The binder covered a patch of helix and loop on a bacterial protein annotated as an RNA-directed RNA polymerase, where tyrosine, methionine and proline side chains lay among charged groups.

Target sequence: MTDNSRQKVLSVLDRAKRIVYGQDEMLDSIIAALVCEGHLLIEGMPGLGKTLSVSTMSKLCDLTFKRVQFTPDLLPSDLVGTMVYSQQKEEFSTKFGPIFTQLLLADEINRSPAKVQSALLEAMAEKQVTIGDSTHKLSSPFVVLATQNPIEQEGTYPLPEAQLDRFMMKVQVNYPDFEAEKSILDMEKIKDEMASILSTDDILSIRDEVEKVYVDDKMKDLIVKIVRATRPGDQHFSPDFKGLVQAGASPRAAIWLHKLGRFNAFMAQRDYVSPDDIMKVVASVLGHRIILTYEATIDGQNARDIAVKIAQKMI

Starting minibinder, 66 residues: DEERIKRNLREGGTLANHEFPLLYYRHKGVSDEELRRLAEEVLEAFREKGDEEQVEVMEEFIREDL

Modelled complex:
């Protein structure tokens, strides 16, 4: 593996963390999504610096960025685009929507109706959209960061679990800790022009290097066992979790753990995946893929915490 | 190449699940004889730490894979 590509990623993260305080997991996850070709679900209160985080990363990685606020009145054409008539040209032309960007912050997707949500999810899956009679490829790289406010709001449209499964990771954005919050008081004084550190070609090169990271058959067995251990009735499902899990993770979870494991090994200067590389991401990969029983939910159990405990028993 | 492998095993941080570096080095062509010596060094390190779970893992690895 070359040190140049990894050093550029480390430089991006170091620079971003000096601009955006208290969002280290979100910043790390954006790089992971770019390299692993995944999309992020972000859960957290408004006003915690999500837009600044994505904007900062877009500048440091030389990526285009657009933000869309999802609202009850949003239409699919507001996201993907439409045909408009030009009086001057006396013809219809394509007006491309904000989805034609490399980084898309889709804010509060649970505030928009199912039609708009479906348009986003279809674009994520197909990496293209049809406008009028023409199909247009989306940008490359293309990463959606979809946010949901955990506080219940009037007129919300929760995504079904099957649709949540299309996101690589669910990242929890919490209130900053004391030191990070203190540092936020100084943010206005740090407004520098930013030169990019990482290019699109660098990202593509990193993808190639990550793909070369060795994953032993025993490691693949472990990944599969972890995912199967989430499923009630499976031979790997421990009685310790009986009554806590209603439905376990799909095979898609194993695919993401496998890709993210290689990315984590690459970042740790290793040519092979170890169990620590998997454990770093089990909470975020499995947390939105495990459905707790109603009883467990009432008792205050947390899917992320249960996912970690399940994975820990398999190591 | 052998010395780099030994340094990586000794300096790799935690001793948990050290079978995976050994599996990688076998993939890269390190002899079974050298892998056995390295695995026994890692096993002894876990015994000294009192990590019974990792001792069992390494004992099984040596028995079944080497």
């Amino acid at each position: 593996m070359t040190d140049n590509s990894r050093q550029k990623v480390l430089s991006v993260l170091d620079r971003a963390k000096r601009i955006v305080y208290g969002q280290d997991e979100m910043l790390d996850s954006i790089i992971a999504a770019l390299v692993c070709e995944g999309h992020l679900l972000i859960e957290g209160m408004p006003g915690l610096g999500k837009t600044l985080s994505v904007s900062t990363m877009s500048k440091l990685c030389d990526l285009t960025f657009k933000r869309v606020q999802f609202t009850p009145d949003l239409l699919p054409s507001d996201l993907v685009g439409t045909m408009v008539y030009s009086q001057q040209k006396e013809e219809f032309s394509t007006k491309f929507g904000p989805i034609f960007t490399q980084l898309l912050l889709a804010d509060e997707i649970n505030r928009s109706p199912a039609k708009v949500q479906s348009a986003l999810l279809e674009a994520m899956a197909e990496k293209q959209v049809t406008i009028g009679d023409s199909t247009h490829k989306l940008s490359s790289p293309f990463v959606v960061l979809a946010t949901q406010n955990p506080i219940e709001q009037e007129g919300t449209y929760p995504l079904p679990e099957a649709q949540l499964d299309r996101f690589m990771m669910k990242v929890q954005v919490n209130y900053p800790d004391f030191e990070a919050e203190k540092s936020i008081l100084d943010m206005e004084k740090i407004k520098d022009e930013m030169a990019s550190i990482l290019s699109t070609d660098d990202i593509l090169s990193i993808r190639d290097e990550v793909e070369k990271v060795y994953v032993d058959d025993k490691m693949k067995d472990l990944i599969v066992k972890i995912v199967r251990a989430t499923r009630p009735g499976d031979q790997h499902f421990s009685p310790d979790f009986k009554g806590l899990v209603q439905a376990g993770a799909s095979p898609r979870a194993a695919i993401w753990l496998h890709k993210l494991g290689r990315f984590n090994a690459f970042m740790a200067q290793r040519d092979y995946v170890s169990p620590d590389d998997i454990m770093k991401v089990v909470a975020s990969v499995l947390g939105h893929r495990i459905i707790l029983t109603y009883e467990a939910t009432i008792d205050g159990q947390n899917a992320r915490d249960i996912a970690v405990k399940i994975a820990q028993k398999m190591i | 190449d052998e010395e780099r492998i030994k340094r990586n095993l000794r300096e790799g941080g935690t001793l948990a699940n050290h079978e995976f570096p050994l599996l990688y080095y076998r993939h890269k062509g390190v002899s079974d004889e050298e892998l056995r010596r390295l695995a026994e060094e890692v096993l002894e390190a876990f015994r000294e730490k009192g990590d019974e779970e990792q001792v069992e893992v390494m004992e099984e690895f040596i028995r079944e894979d080497l």

The binder's second helix lay across this patch, with Phe20 near the target's Met219 and Pro275, and Tyr24 near its Tyr214 and Tyr272. Residues numbered above 200 always belong to the target. All structures and binding outcomes were computed, and none was measured in a laboratory. Each round was compared with the best design so far, called the reference.

## Round 1: F20M+Y24N+H27E

Three aromatic residues of helix 2 were replaced. Phe20 had rested against the target's Lys218, Met219, Tyr272 and Pro275. Tyr24 had touched Tyr214 and Tyr272 and hydrogen-bonded to Asp271, while His27 had met Tyr214.

Once these changes were introduced, the predicted interaction weakened sharply, and the binder could not be placed reliably. Lost aromatic packing was a plausible cause, though no single change could be blamed.

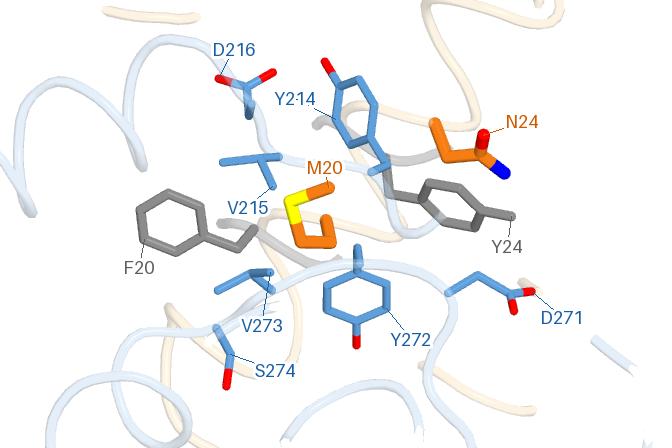
F20M and Y24N laid onto the earlier pose near target Tyr214, Asp271 and Tyr272, with old side chains gray, new ones orange and target residues blue. Dashes in these pictures mark polar contacts in a single prediction; some don't hold up in repeat predictions, and the text doesn't count them.

## Round 2: N17D+P21H+L23Q

In the same helix, Asn17 had grazed the target's Pro275, Pro21 had leaned on Tyr272, and Leu23 had lain against Asp216 and Lys218.

This combination impaired predicted binding. New hydrogen bonds joined Asp17 to Ser274 and the Asp276 backbone, His21 to Tyr272, and Gln23 to Asp216. However, Asp17 brought its negative charge close to that of Asp276, and binder Glu19 lost its salt bridge to Lys218. Such costs may have outweighed the gains.

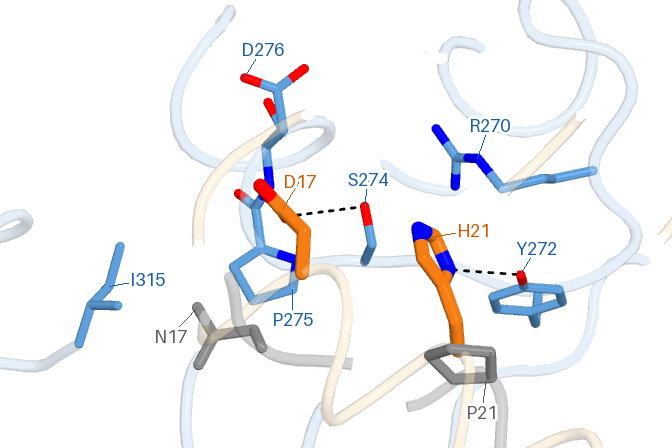
N17D and P21H beside target Tyr272, Ser274 and Asp276.

## Round 3: P21L

Binder Pro21, which touched the target's Tyr272, became leucine.

The net result was essentially unaffected binding in the model. Leu21 packed against the same ring, suggesting that one nonpolar contact had simply replaced another. The starting design remained the reference.

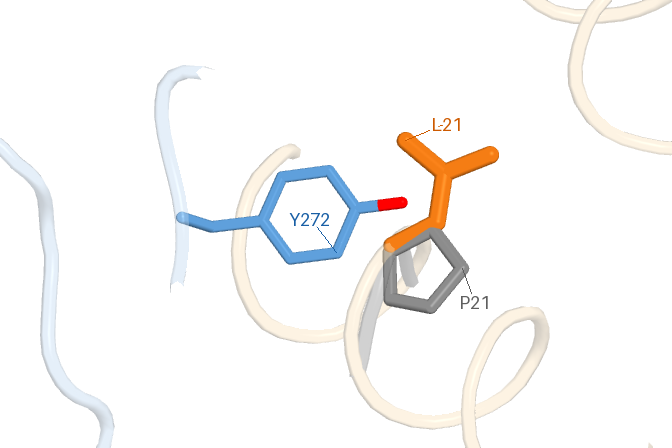
P21L beside target Tyr272.

## Round 4: P21F+Y24W+H27Y

Larger aromatics replaced binder Pro21, Tyr24 and His27, which together had covered the target's Tyr214, Asp271 and Tyr272.

Here, predicted binding was down steeply, with no dependable arrangement of the complex. The bigger rings may have crowded the target's tyrosines, but there were no reliable contacts to confirm this.

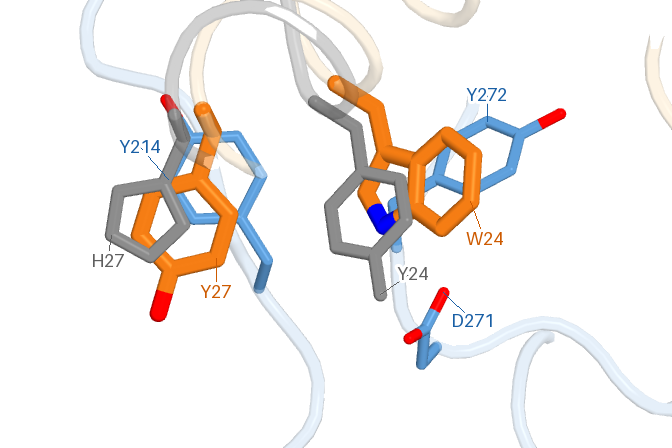
Y24W and H27Y with target Tyr214, Asp271 and Tyr272.

## Round 5: N17L+L23K+H27Y

These changes spanned helix 2, from Asn17 at the edge of the target's Pro275, through Leu23 on Asp216 and Lys218, to His27 on Tyr214.

With all three in place, the modelled interaction became far weaker, and no credible docking emerged. Leucine cannot form side-chain hydrogen bonds, and Lys23 might have repelled Lys218, but the cause remained unresolved.

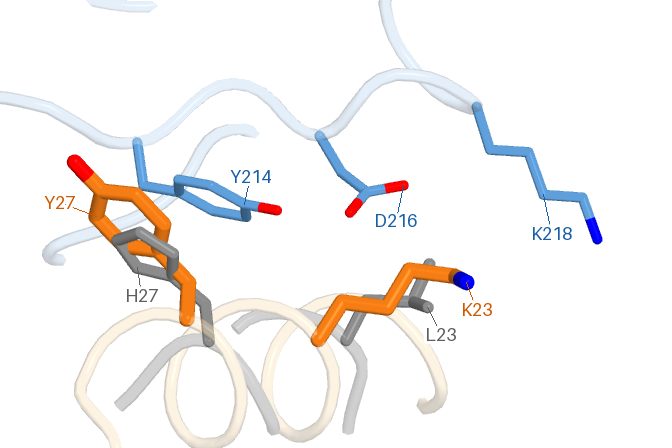
L23K and H27Y with target Tyr214, Asp216 and Lys218.

## Round 6: A16S+P21M+H27S

Binder Ala16 had made no lasting contact, whereas Pro21 and His27 had touched the target's Tyr272 and Tyr214, respectively.

The set did not appreciably move predicted binding and was not kept. Ser16 reached Pro275, while Met21 and Ser27 retained their predecessors' partners. Position 27 therefore seemed not to require a ring, at least in this combination.

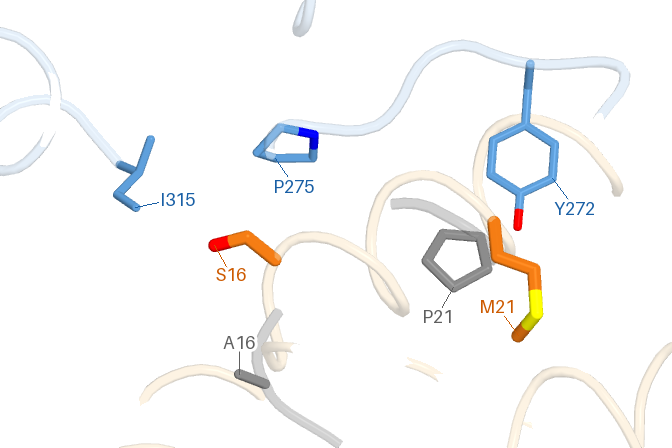
A16S and P21M near target Tyr272 and Pro275, with the old binder laid onto the new pose.

## Round 7: L23F

Phenylalanine replaced binder Leu23, which lay against the target's Asp216 and Lys218.

On balance, computed binding was about the same, and the reference stood. Phe23 touched the same charged pair, which probably offered a larger hydrophobic group little advantage. Elsewhere, binder Arg4 gained a salt bridge to Asp271, while Glu19 and Asp65 lost theirs to Lys218.

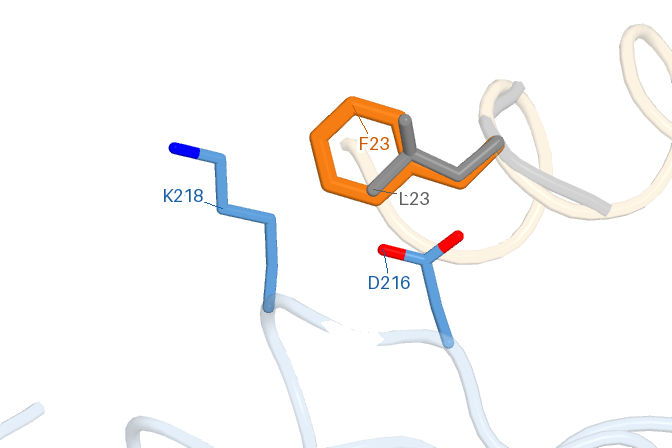
L23F beside target Asp216 and Lys218.

## Round 8: H18Y+P21D+L23R

Binder His18 had no consistent partner on the target. Pro21 had rested on Tyr272, and Leu23 on Asp216 and Lys218.

The prediction was that binding went up, and this variant became the reference. Asp21 added a hydrogen bond to its packing against Tyr272, Arg23 formed a salt bridge with Asp216, and Tyr18 found no regular partner. Binder Asn17 also bonded to the Asp276 backbone. These polar pairings plausibly outweighed the loss of the Lys218 salt bridges and of Tyr24's hydrogen bond, although credit could not be assigned to one change.

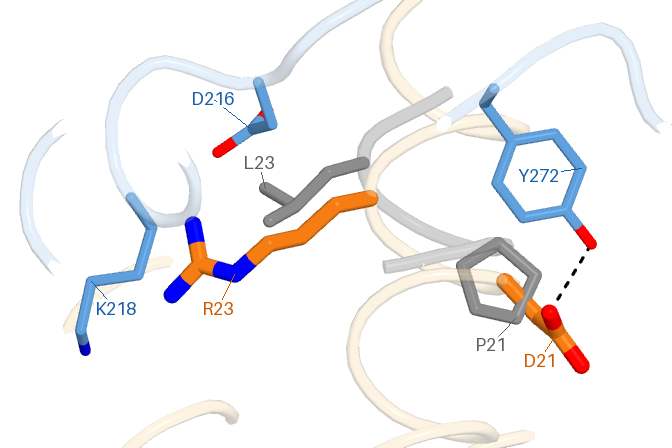
L23R and P21D with target Asp216, Lys218 and Tyr272.

## Round 9: R23H

Histidine replaced binder Arg23, which had touched the target's Lys218 and paired with the charge of Asp216.

Once R23H was introduced, the predicted interaction weakened. His23 still touched both residues but made no salt bridge. Being shorter and mostly uncharged, it probably kept bulk at this site without the compensating attraction.

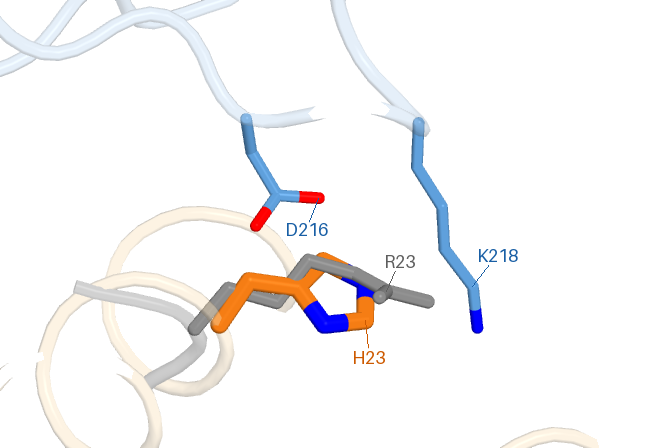
R23H beside target Asp216 and Lys218.

## Round 10: E19N+F20R+D21I

In the reference, Glu19 had no persistent contact, Phe20 sat against the target's Asp216, Lys218, Met219 and Pro275, and Asp21 hydrogen-bonded to Tyr272.

The upshot was much poorer predicted binding, without a trustworthy model of the complex. Arginine would have brought positive charge to a partly nonpolar site beside Lys218, and isoleucine could not preserve the hydrogen bond. Either may have contributed.

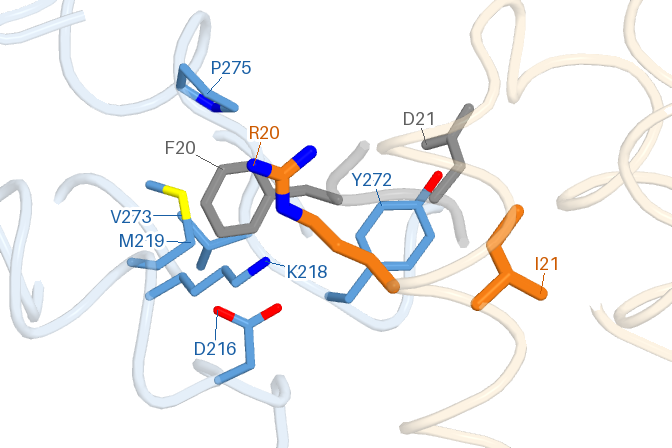
F20R and D21I with target Lys218, Met219, Tyr272 and Pro275.

## Round 11: F20Y

This change added a hydroxyl to binder Phe20, the ring nestled among the target's Asp216, Lys218, Met219 and Pro275.

By the model's estimate, binding was down. Tyr20 kept the same neighbours, and binder Glu19 even regained its salt bridge to Lys218, so the contacts alone did not explain the decline. Possibly the hydroxyl gave up water without finding a hydrogen-bond partner.

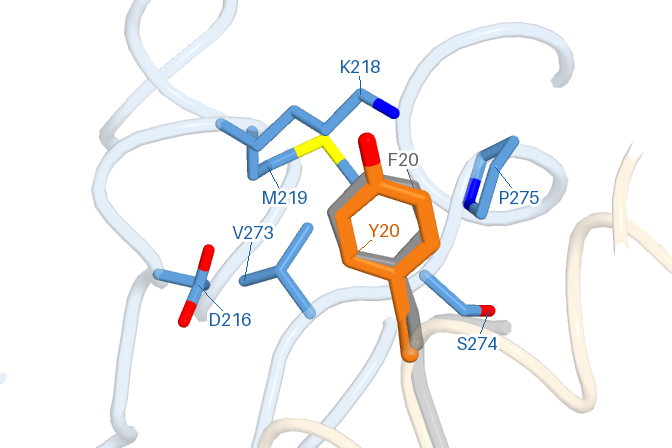
F20Y among target Asp216, Lys218, Met219 and Pro275.

## Round 12: R23A

The side chain of binder Arg23, salt-bridged to the target's Asp216 and touching Lys218, was cut back to a methyl group.

R23A greatly improved predicted binding and was carried into the new reference. Ala23 touched only Asp216. In helix 1, Arg4 gained a salt bridge to Asp271, and both Arg4 and Arg7 hydrogen-bonded to the Gln269 backbone. Meanwhile, Asn17 lost a bond to Ser274, and Phe20 parted from Asp216.

A small residue may have let the whole binder settle more favorably. On that reading, arginine's salt bridge had only partly repaid the cost of its bulk, which would explain why it surpassed histidine yet trailed alanine.

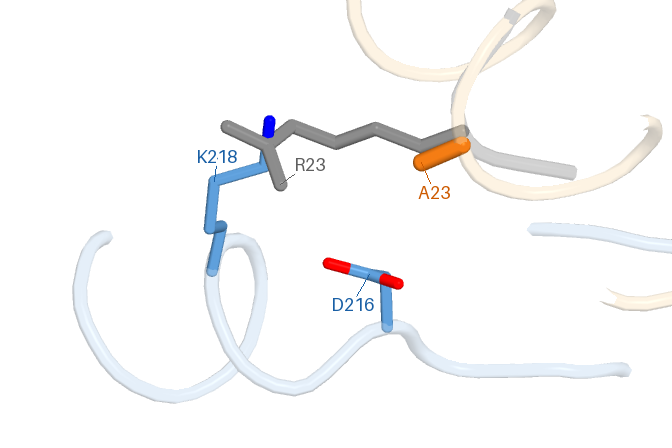
R23A beside target Asp216 and Lys218.

## Round 13: N17W+F20M+Y24E

Binder Asn17 had hydrogen-bonded to the target's Asp276. Phe20 had contacted Lys218, Met219 and Pro275, and Tyr24 had covered Tyr214, Asp271 and Tyr272.

After these substitutions, the computed interaction weakened drastically, leaving the binder's position uncertain. As in round 1, removing both central rings was a likely contributor. Glu24 might also have repelled Asp271, and Trp17 might have been too large.

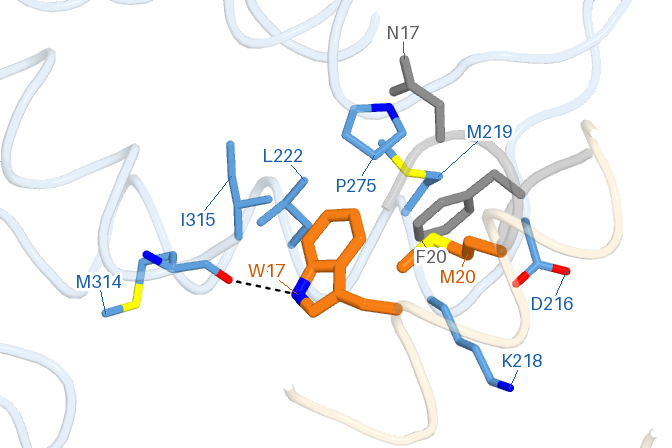
F20M and N17W near target Lys218, Met219, Pro275 and Ile315.

## Round 14: R4K

In helix 1, lysine replaced Arg4, which had bonded to the target's Gln269 backbone and formed a salt bridge with Asp271.

Overall, predicted binding was little affected, and the reference was retained. Lys4 kept the salt bridge but lost the backbone bond, suggesting that this bond was dispensable.

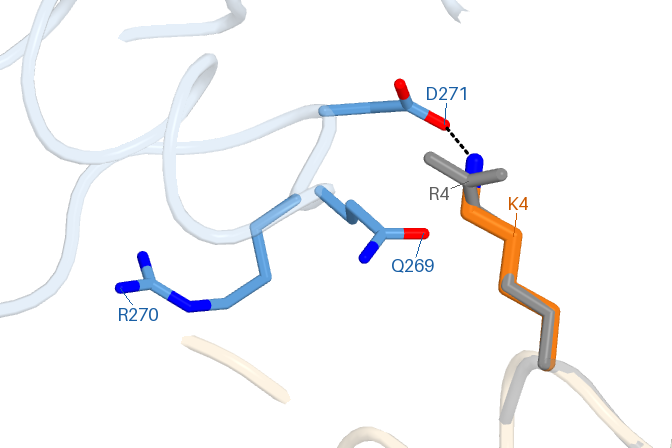
R4K with target Gln269, Arg270 and Asp271.

## The resulting design

The best design came from round 12. It differed from the start by H18Y+P21D+L23A and was predicted to bind far better, with a confidently modelled interface.

Final sequence: DEERIKRNLREGGTLANYEFDLAYYRHKGVSDEELRRLAEEVLEAFREKGDEEQVEVMEEFIREDL

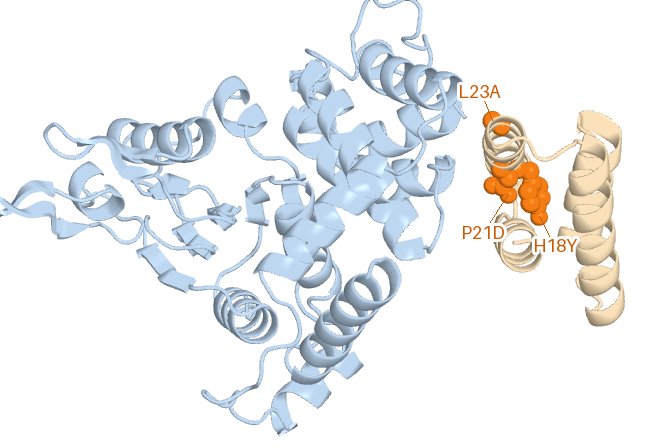
The whole final complex, with the target pale blue, the binder pale orange and side chains that differ from the start as orange spheres.

The predictions favored an aromatic core on binder helix 2: phenylalanine at 20 against the target's Lys218, Met219 and Pro275, and tyrosine at 24 against Tyr214, Asp271 and Tyr272, although Tyr24 was never changed alone. At 23, opposite Asp216, they favored a small alanine even over a salt-bridging arginine.

Around that core, the favored design placed Asn17 by the target's Asp276, Asp21 by Tyr272, Arg7 by Gln269 and a positive residue at 4 by Asp271. Positions 21 and 27 tolerated some variety. The predictions argued against a hydroxyl on the ring at 20 and bulk at 23. Less certainly, because those changes came in groups, they also disfavored an acid at 17, removal of both central rings, and enlarging several residues over the target's tyrosines at once.